Fitting a minibinder to a glutathione S-transferase

How does a small protein hold a surface where greasy and charged groups lie side by side? This site on a glutathione S-transferase from Triticinae mixes broad aromatic rings, charged side chains and exposed backbone. A binder has to cover the nonpolar patches while leaving each polar group with either a partner or access to water.

The target sequence: MAGGEELKLLGWWAPGVSPYVLRAQMALAVKGLSYDYLPEDRWSTSDLLIASNPVYKKVPVLIHNGRPVCESLLILEYLDDAVGLAGNGKPILPADPYSRAVARFWAAYVNDKLFPSCTGILKTTKQEERAGKMEETLSGLRHLEAVMAECSEGEAEAPFFGGDAIGFLDIALGCYLPWFEAAGRLAGLGPIIDPARTPKLAAWAERFSVAEPIKALLPGVDKLEEYITTALYPKWNIAVTGN

The starting design, 94 residues long: SREEMLEKFFKKNGITPEEQKLIREAFEELDRKLKANGVSDEKIDLAMNNILAVLKKIKQRSGKLTKEEIDELVDMAYFVLTSDDEDGFPYLKQ

Here is the predicted structure of the unmutated complex.
């Protein structure tokens, strides 16, 4: 660590299962920042987590020179704003104020509406309710397809929401890609992000997933399915059939 | 009964006696710990059913079930089912 910056990331003991820990890891990697990963224990909340995020007691928490930053999307913004965290010199948020506001709008939409609608498919066995949640999910994906289409206009087609490089919205959405895959498998619906429905977004997902700093961070989808089935399904009162 | 369910699962999926012992010990511990935390018998049975479904896939994929694999699934179920988080995302909500 050149310059003596101390970065630690409090995360979860189950690697790659938290999309929000993954989101922070992706941002750190995209900026070329080294950090110590500190997983929480399976059985208890650490004293460090309690001290660092006493309000929510949730990961991720970025600790920069002993100072905690909570909430995954706020961590992403902090990495651009903080003195000494330039990394490779490439910001993940746009400099233009309007472009920043639009990127934040879509990140909030993905966080608060799109992902919950997708997980909602798994939280019910009633076909009509699943179909409704699927339609909500597809509607949100169509919105993001249109956003990606706007990025692709002109002579210099942009491969990412951030333009020529992975940016804020790419990371905000991309951290959920393993979950979208897992949900499609578990629900028996085929791919949630489907090239027949959202071809530009599907192409984006492939480009994002194979990008060098991202590819190494993506969890095995089988492990995520195991977590959903064993831990989340019982919480949601969902039984797996056919044992 | 739970025992009948386990015996059918073990026979159907070729679970070895060593693997059967590991599963029974993990499930006895899970049952005790979840009951001590006020989790209903219905939800405990649901968790066990879903763990067995995952163990079936692991067994089919590798031919073997390890103590580490069994304990990991049990620990995940225990942690989430005893958490206060309504959606089951302890430490994950942002």
């Amino acid at each position: 660590m050149a310059g003596g910056e101390e970065l630690k990331l409090l995360g979860w003991w189950a690697p790659g299962v938290s999309p929000y820990v993954l989101r922070a890891q992706m941002a750190l990697a995209v900026k070329g920042l080294s950090y110590d990963y500190l997983p929480e224990d399976r059985w208890s909340t650490s004293d460090l987590l309690i001290a660092s995020n006493p309000v929510y007691k949730k990961v991720p928490v970025l600790i920069h020179n002993g100072r905690p930053v909570c909430e995954s999307l706020l961590i992403l913004e902090y990495l651009d704003d903080a003195v000494g965290l330039a990394g490779n010199g490439k910001p993940i948020l746009p400099a233009d104020p309007y472009s920043r506001a639009v990127a934040r709008f879509w990140a909030a939409y993905v966080n608060d509406k799109l992902f919950p609608s997708c997980t909602g498919i798994l939280k019910t066995t009633k076909q009509e309710e699943r179909a409704g949640k699927m339609e909500e999910t597809l509607s949100g994906l169509r919105h993001l397809e249109a956003v990606m289409a706007e990025c692709s206009e002109g002579e210099a087609e942009a491969p990412f929401f951030g333009g020529d490089a992975i940016g804020f919205l790419d990371i905000a959405l991309g951290c959920y890609l393993p979950w979208f895959e897992a949900a499609g498998r578990l629900a028996g619906l085929g791919p949630i992000i489907d090239p027949a429905r959202t071809p530009k977004l599907a192409a984006w997902a492939e480009r994002f997933s194979v990008a060098e700093p991202i590819k190494a961070l993506l969890p095995g989808v089988d492990k995520l399915e195991e977590y959903i089935t064993t831990a989340l399904y019982p919480k949601w009162n969902i039984a797996v059939t056919g044992n | 009964s739970r025992e009948e369910m386990l015996e059918k699962f073990f026979k159907k999926n070729g679970i070895t006696p060593e693997e059967q012992k590991l599963i029974r010990e993990a499930f006895e511990e899970l049952d005790r710990k979840l009951k001590a935390n006020g989790v209903s018998d219905e939800k405990i049975d649901l968790a066990m059913n879903n763990i067995l479904a995952v163990l079936k896939k692991i067994k089919q994929r590798s031919g073997k079930l390890t103590k580490e694999e069994i304990d990991e699934l049990v620990d995940m179920a225990y942690f989430v089912l005893t958490s206060d988080d309504e959606d089951g995302f302890p430490y994950l909500k942002q």

All structures and outcomes here are computed predictions, and nothing has been measured in the laboratory.

The binder meets the target mainly through helix 3, helix 4 and a C-terminal tail. Each round mutates the running best and is compared with it. Mutations always name binder residues, and the target's residues are marked as such.

Round 1. What happens with L46K/A77K, which puts lysines in helices 3 and 4?

Result: The variant ranks far lower. L46 rests against the target's P234, N237, I238 and A239, while A77 just grazes target T230 and A231. The variant cannot be placed on the target with confidence, so its contacts are unknown. Burying charge where no acid is at hand is a plausible cause, though either lysine could be responsible.

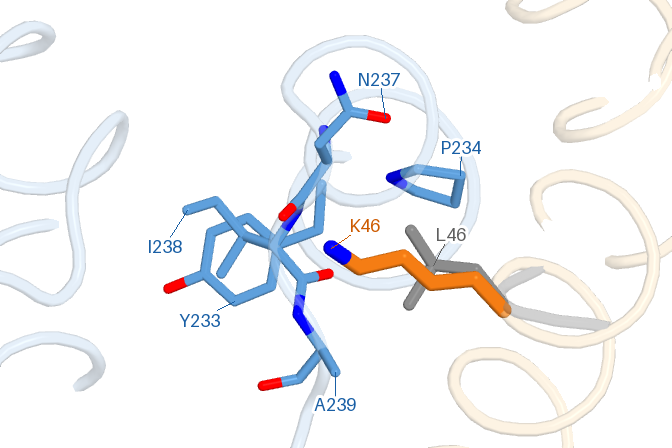
L46K, with the variant laid onto the earlier pose near target P234, N237, I238 and A239; close-ups show the old side chain in gray, the new in orange and target residues in blue. Throughout, dashed lines are the polar contacts of just the one model drawn; the text goes by what most predictions agree on, which may be fewer bonds.

Round 2. How does K43L/N50I fare, with two polar residues of helix 3 made hydrophobic?

Result: It falls far below the running best. K43 hydrogen-bonds to target N237 and the backbone of P234 and K235, and N50 to the backbone of target T229, I238 and V240. L43 hardly reaches the target. I50 lies against target T229, Y233, P234 and V240, but its side chain cannot hydrogen-bond. The added packing probably fails to repay the lost bonds, although the cost cannot be divided between the mutations.

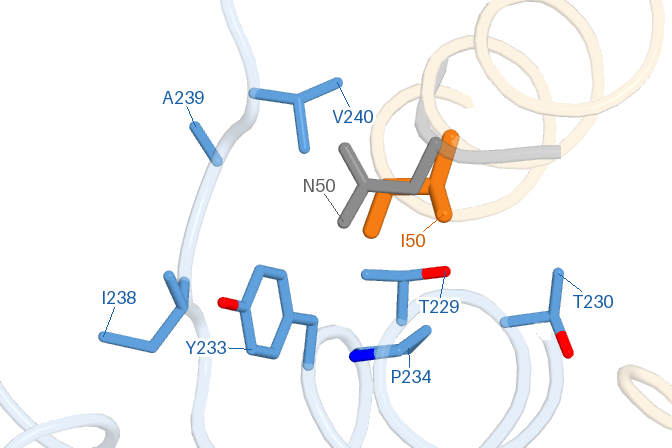
N50I among target T229, Y233, P234, I238 and V240.

Round 3. What about V54N/E72Q, an amide in each of helices 3 and 4?

Result: The ranking is about the same. V54 sits against target E226, T229 and T230; N54 stays on the glutamate and hydrogen-bonds to both threonines. Q72 gives up the salt bridge to target K223, and binder N49, N50 and I51 each lose some contact. The gains and losses may simply cancel.

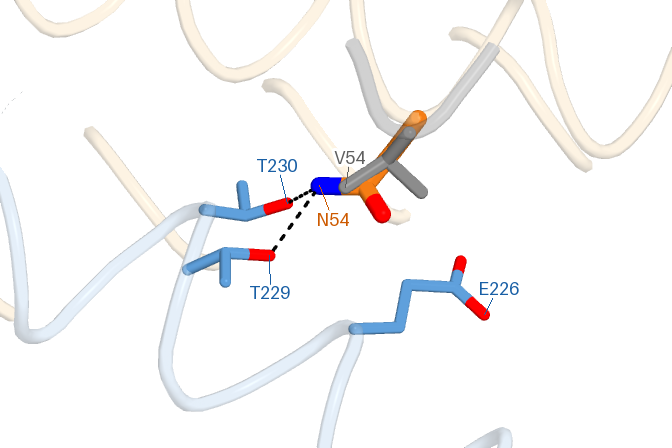
V54N beside target E226, T229 and T230.

Round 4. What does K33V/F89L do, acting on helix 2 and the tail?

Result: It ranks level with the running best. Lysine and valine at 33 both merely brush target W43. F89 touches target W179 and L232 and makes a backbone hydrogen bond to K58, while the smaller L89 keeps only L232. The aromatic ring appears dispensable.

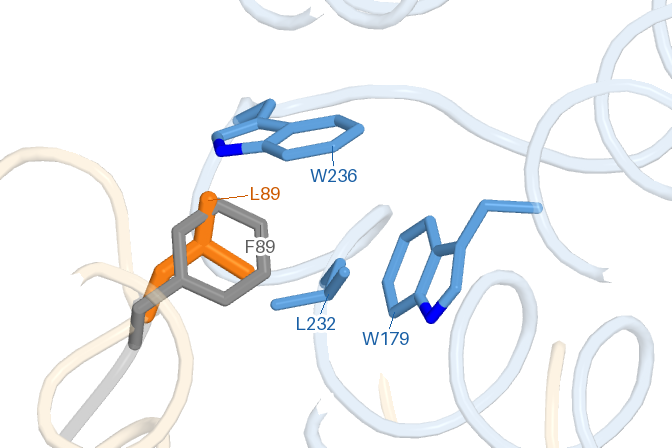
F89L with target W179, L232 and W236.

Round 5. How does the design respond to L52I in helix 3?

Result: There is no real change in rank. L52 only skims target N243, and I52 has no lasting contact. A few interactions shift elsewhere, but moving a methyl branch at the fringe of the interface seems to matter little.

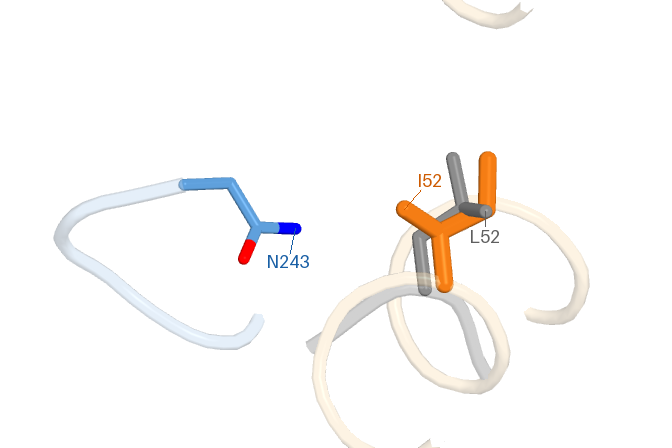
L52I near target N243.

Round 6. What follows from L92K/Q94R, two positive charges at the tip of the tail?

Result: The variant holds about even. L92 lies on target W12 and S18, and Q94 on target P60 and E71. After the change, K92 forms a salt bridge with target E71, while R94 pairs with target D112 and bonds to the backbone of S72 and L73. Other contacts lapse, and exposed salt bridges compete with water, which may explain why the new pairs bring no advantage.

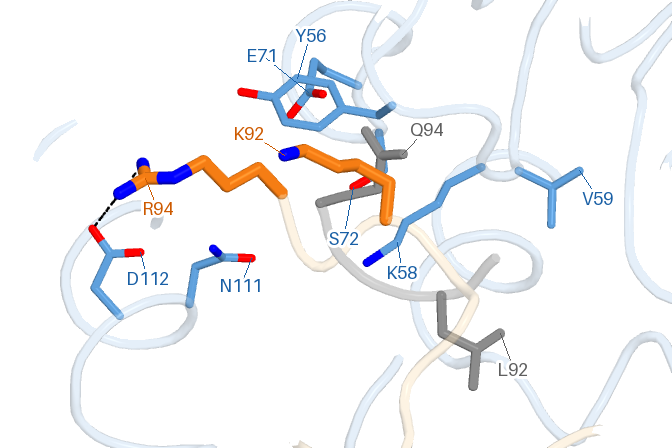
L92K/Q94R with target Y56, V59, E71, S72 and D112.

Round 7. Does the hydroxyl added by F79Y in helix 4 make a difference?

Result: The rank stays essentially put. F79 leans on target W12 and R42, whereas Y79 keeps only W12. The hydroxyl finds no hydrogen-bond partner on the target, so the tyrosine presumably serves as just another ring against the tryptophan.

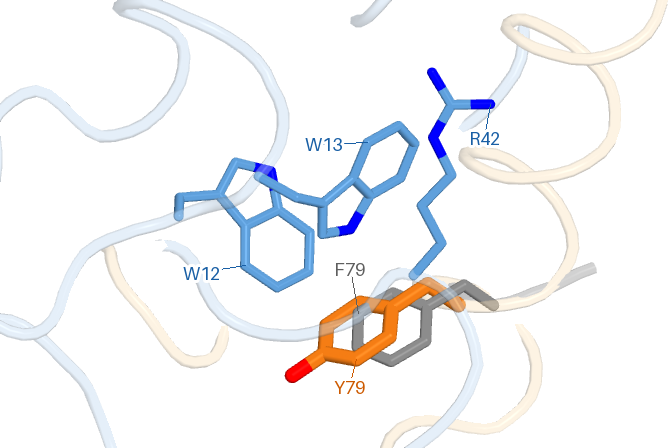
F79Y next to target W12, W13 and R42.

Round 8. What comes of Y91I, in the middle of the tail?

Result: It ranks neither higher nor lower to any real degree. Y91 covers target W12, T45, L49 and V59, with hydrogen bonds to T45 and the V59 backbone. I91 keeps W12, moves to target V17 and Y227, and bonds through its backbone to S18. The tail seems able to settle in another, equally acceptable place.

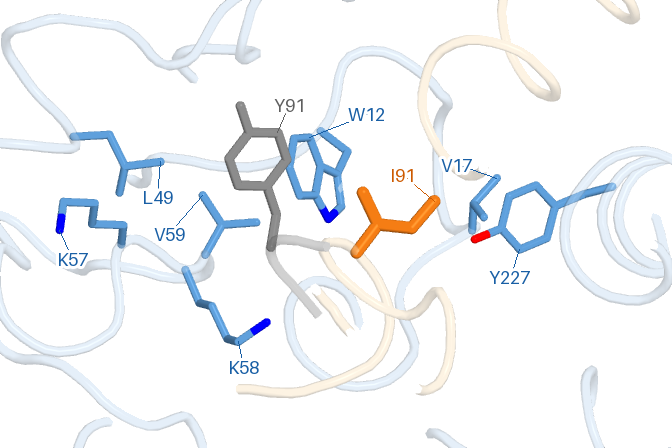
Y91I among target W12, V17, L49, V59 and Y227.

Round 9. And I58M/F89M, with methionines in helix 3 and the tail?

Result: The two designs rank alike. I58 scarcely meets target E226, while the longer M58 rests against it. M89 keeps target L232, exchanges W179 for W236 and loses the backbone bond to K58. The flexible side chain seems to swap one nonpolar contact for a comparable one.

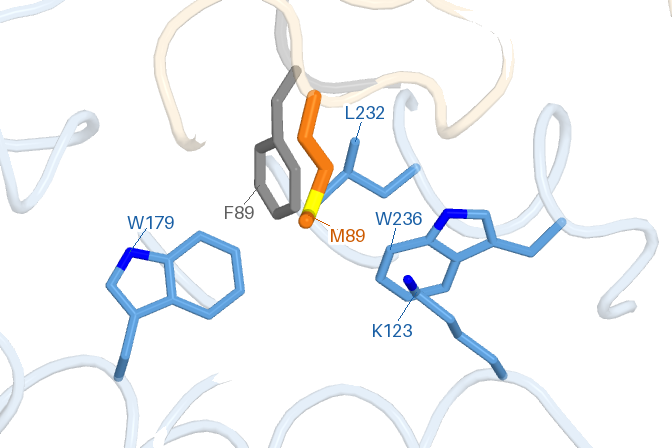
F89M with target W179, L232 and W236.

Round 10. Where does I58R/Y91P land?

Result: It lands roughly level with the running best. R58 reaches a salt bridge with target E226, but also comes near the like charge of target K223, which may offset it. P91 abandons the tyrosine's contacts for target Y227, and helices 3 and 4 lose some packing on target T229 and T230. As in round 8, the tyrosine appears replaceable.

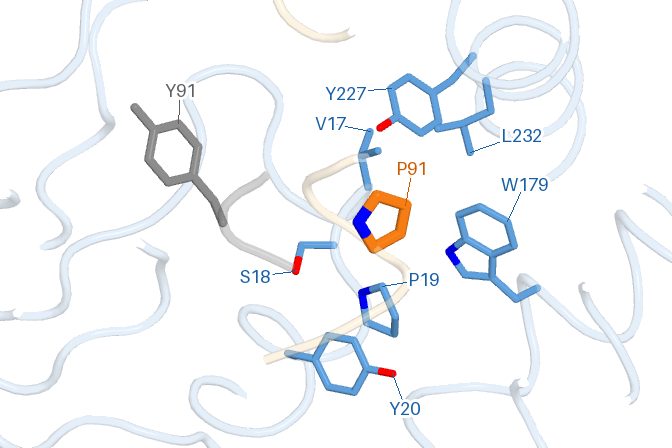
Y91P, with the old binder laid onto the new pose, near target V17, S18, W179 and Y227.

Round 11. What does K33R do by itself?

Result: The ranking hardly moves. K33 makes only glancing contact with target W43, while R33 settles against it. A flat guanidinium group suits a tryptophan ring, but this peripheral contact is evidently too little to count alone. The starting design is still the running best.

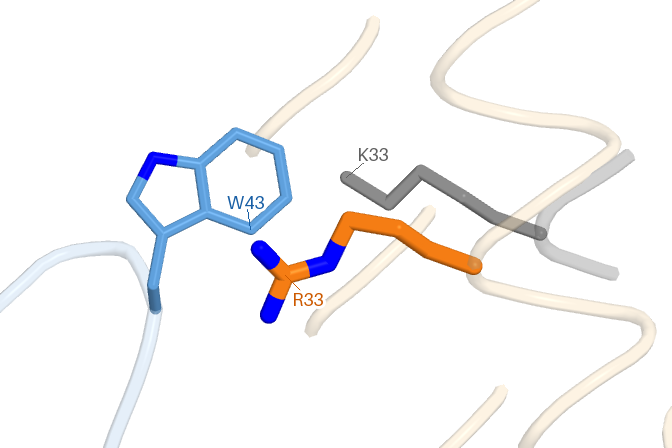
K33R beside target W43.

Round 12. What is the effect of L46I in helix 3?

Result: The variant ranks higher and becomes the running best, so I46 is carried forward. Like leucine, isoleucine sits against target P234, N237 and A239, but it no longer packs against I238. Binder F79 and L92 also lose contacts, so the contacts do not explain the gain. Branching closer to the backbone may fit this spot more comfortably, though that is conjecture.

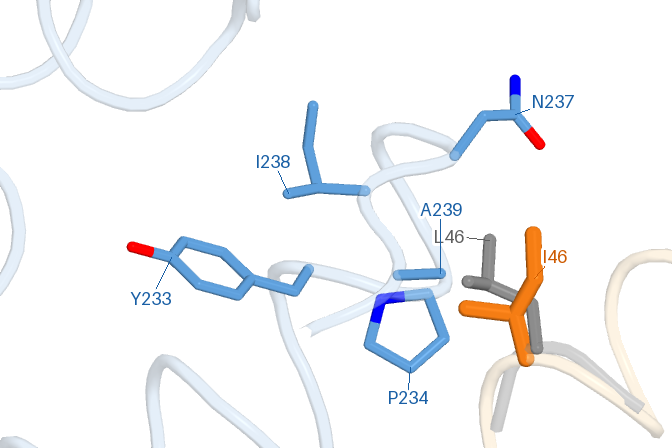
L46I with target P234, N237, I238 and A239.

Round 13. With I46 in place, how does F89R fare?

Result: It ranks on a par with the running best. In that design F89 nestles among target T119, W179, L232 and W236. R89 leaves this patch and only brushes target K58. Together with the leucine and methionine variants, this suggests that the patch adds little to predicted binding.

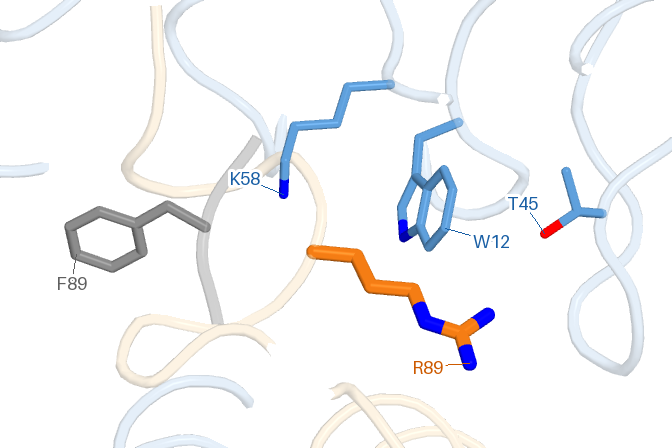
F89R, with the old binder laid onto the new pose, near target W12, T45 and K58.

Round 14. What about E72L/E86D, altering acids in helix 4 and the tail?

Result: No clear difference in rank appears. L72 trades the salt bridge with target K223 for nonpolar contact with target W13. E86 only grazes target K235, and the shorter D86 makes no persistent contact. Round 3 also removed this salt bridge without a net penalty, so it looks optional.

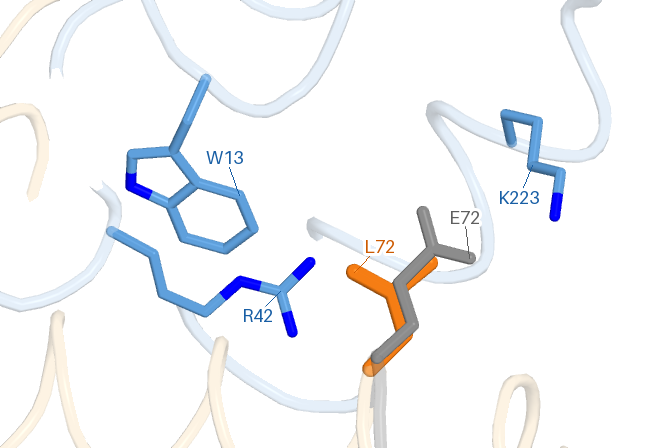
E72L with target W13, R42 and K223.

Round 15. What happens when F79L replaces a ring with a branched chain?

Result: The variant keeps pace with the running best. Both side chains rest on target W12, and binder L92 regains its contact with that tryptophan. Since phenylalanine, tyrosine and leucine all serve, a sizeable nonpolar surface seems sufficient here.

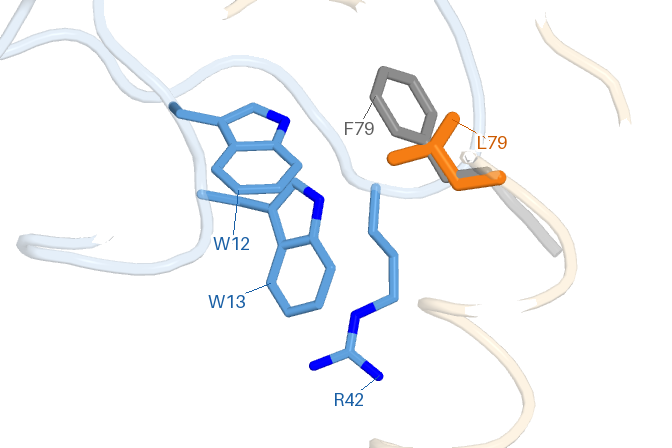
F79L next to target W12, W13 and R42.

Round 16. How does D75F in helix 4 compare?

Result: It ranks much the same. D75 lies against target R42 and W43 and forms a salt bridge with the arginine. F75 loses the charge pairing, keeps both neighbors and adds target W13. Wider packing may roughly compensate for the lost bridge.

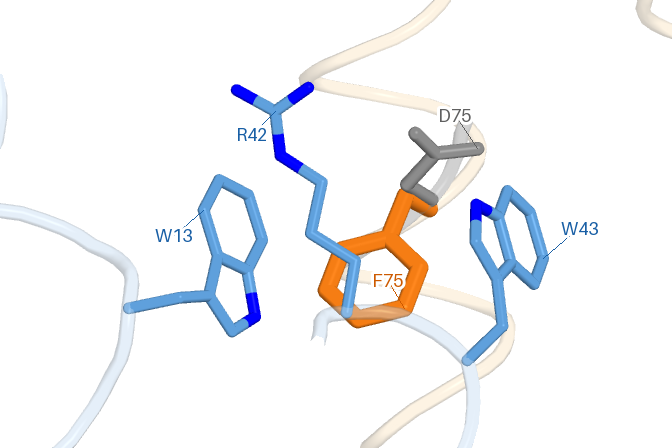
D75F among target W13, R42 and W43.

Round 17. What does K33R/M76F do, in helices 2 and 4?

Result: This variant ranks higher, and both mutations are kept. Position 33 rests on target W43 before and after. M76 touches target W13, A14 and Y227; F76 retains these and also reaches target W12 and K223. Nearby, binder E72 now lies against target K223, though close to the like charge of E226. A rigid ring plausibly fills this aromatic hollow better than methionine. K33R made little difference in round 11, which points toward F76, but that was before L46I, and M76F is never tried alone.

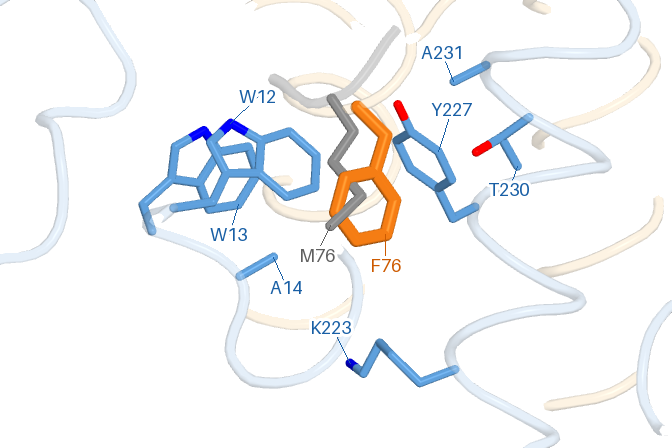
M76F among target W12, W13, A14, K223 and Y227.

The best design overall carries K33R/L46I/M76F. It ranks far higher than the start, and its interface is predicted with confidence.

Its sequence: SREEMLEKFFKKNGITPEEQKLIREAFEELDRRLKANGVSDEKIDIAMNNILAVLKKIKQRSGKLTKEEIDELVDFAYFVLTSDDEDGFPYLKQ

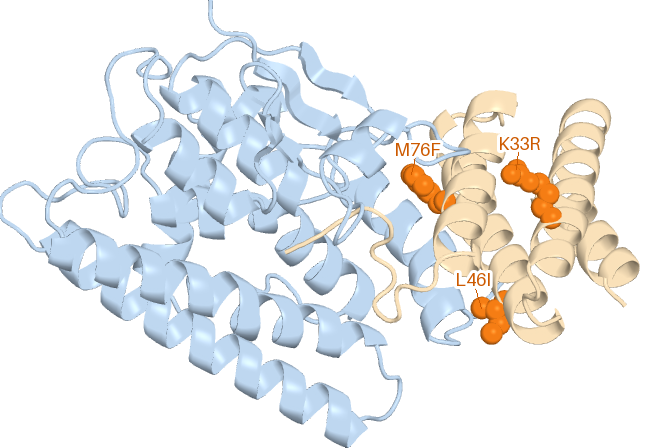
The whole final complex, with the target in pale blue, the binder in pale orange and the side chains that differ from the start as orange spheres.

So what does this target want from a binder? Along helix 3, the predictions favor polar side chains that can hydrogen-bond to the backbone of the target's C-terminal stretch, as K43 and N50 do. Between them, position 46 suits a branched hydrophobic residue against target P234, with isoleucine ahead of leucine. In helix 4, the favored design has phenylalanine at 76 among target W12, W13 and Y227, accompanied by R33 from helix 2 on target W43. Position 79 accepts aromatic or aliphatic bulk. Binder N49, I51, L73, V80 and L81 also line the modelled interface, but their preferences are untested.

The predictions leave wide freedom at binder positions 72 and 75 and at tail positions 89, 91, 92 and 94, and the new salt bridges tried bring no net gain. What they disfavor is lysines at 46 and 77 together, and hydrophobic replacements at 43 and 50 together. The cautious reading is to keep charge out of the close-packed face and to preserve the side chains that bond to the target's backbone.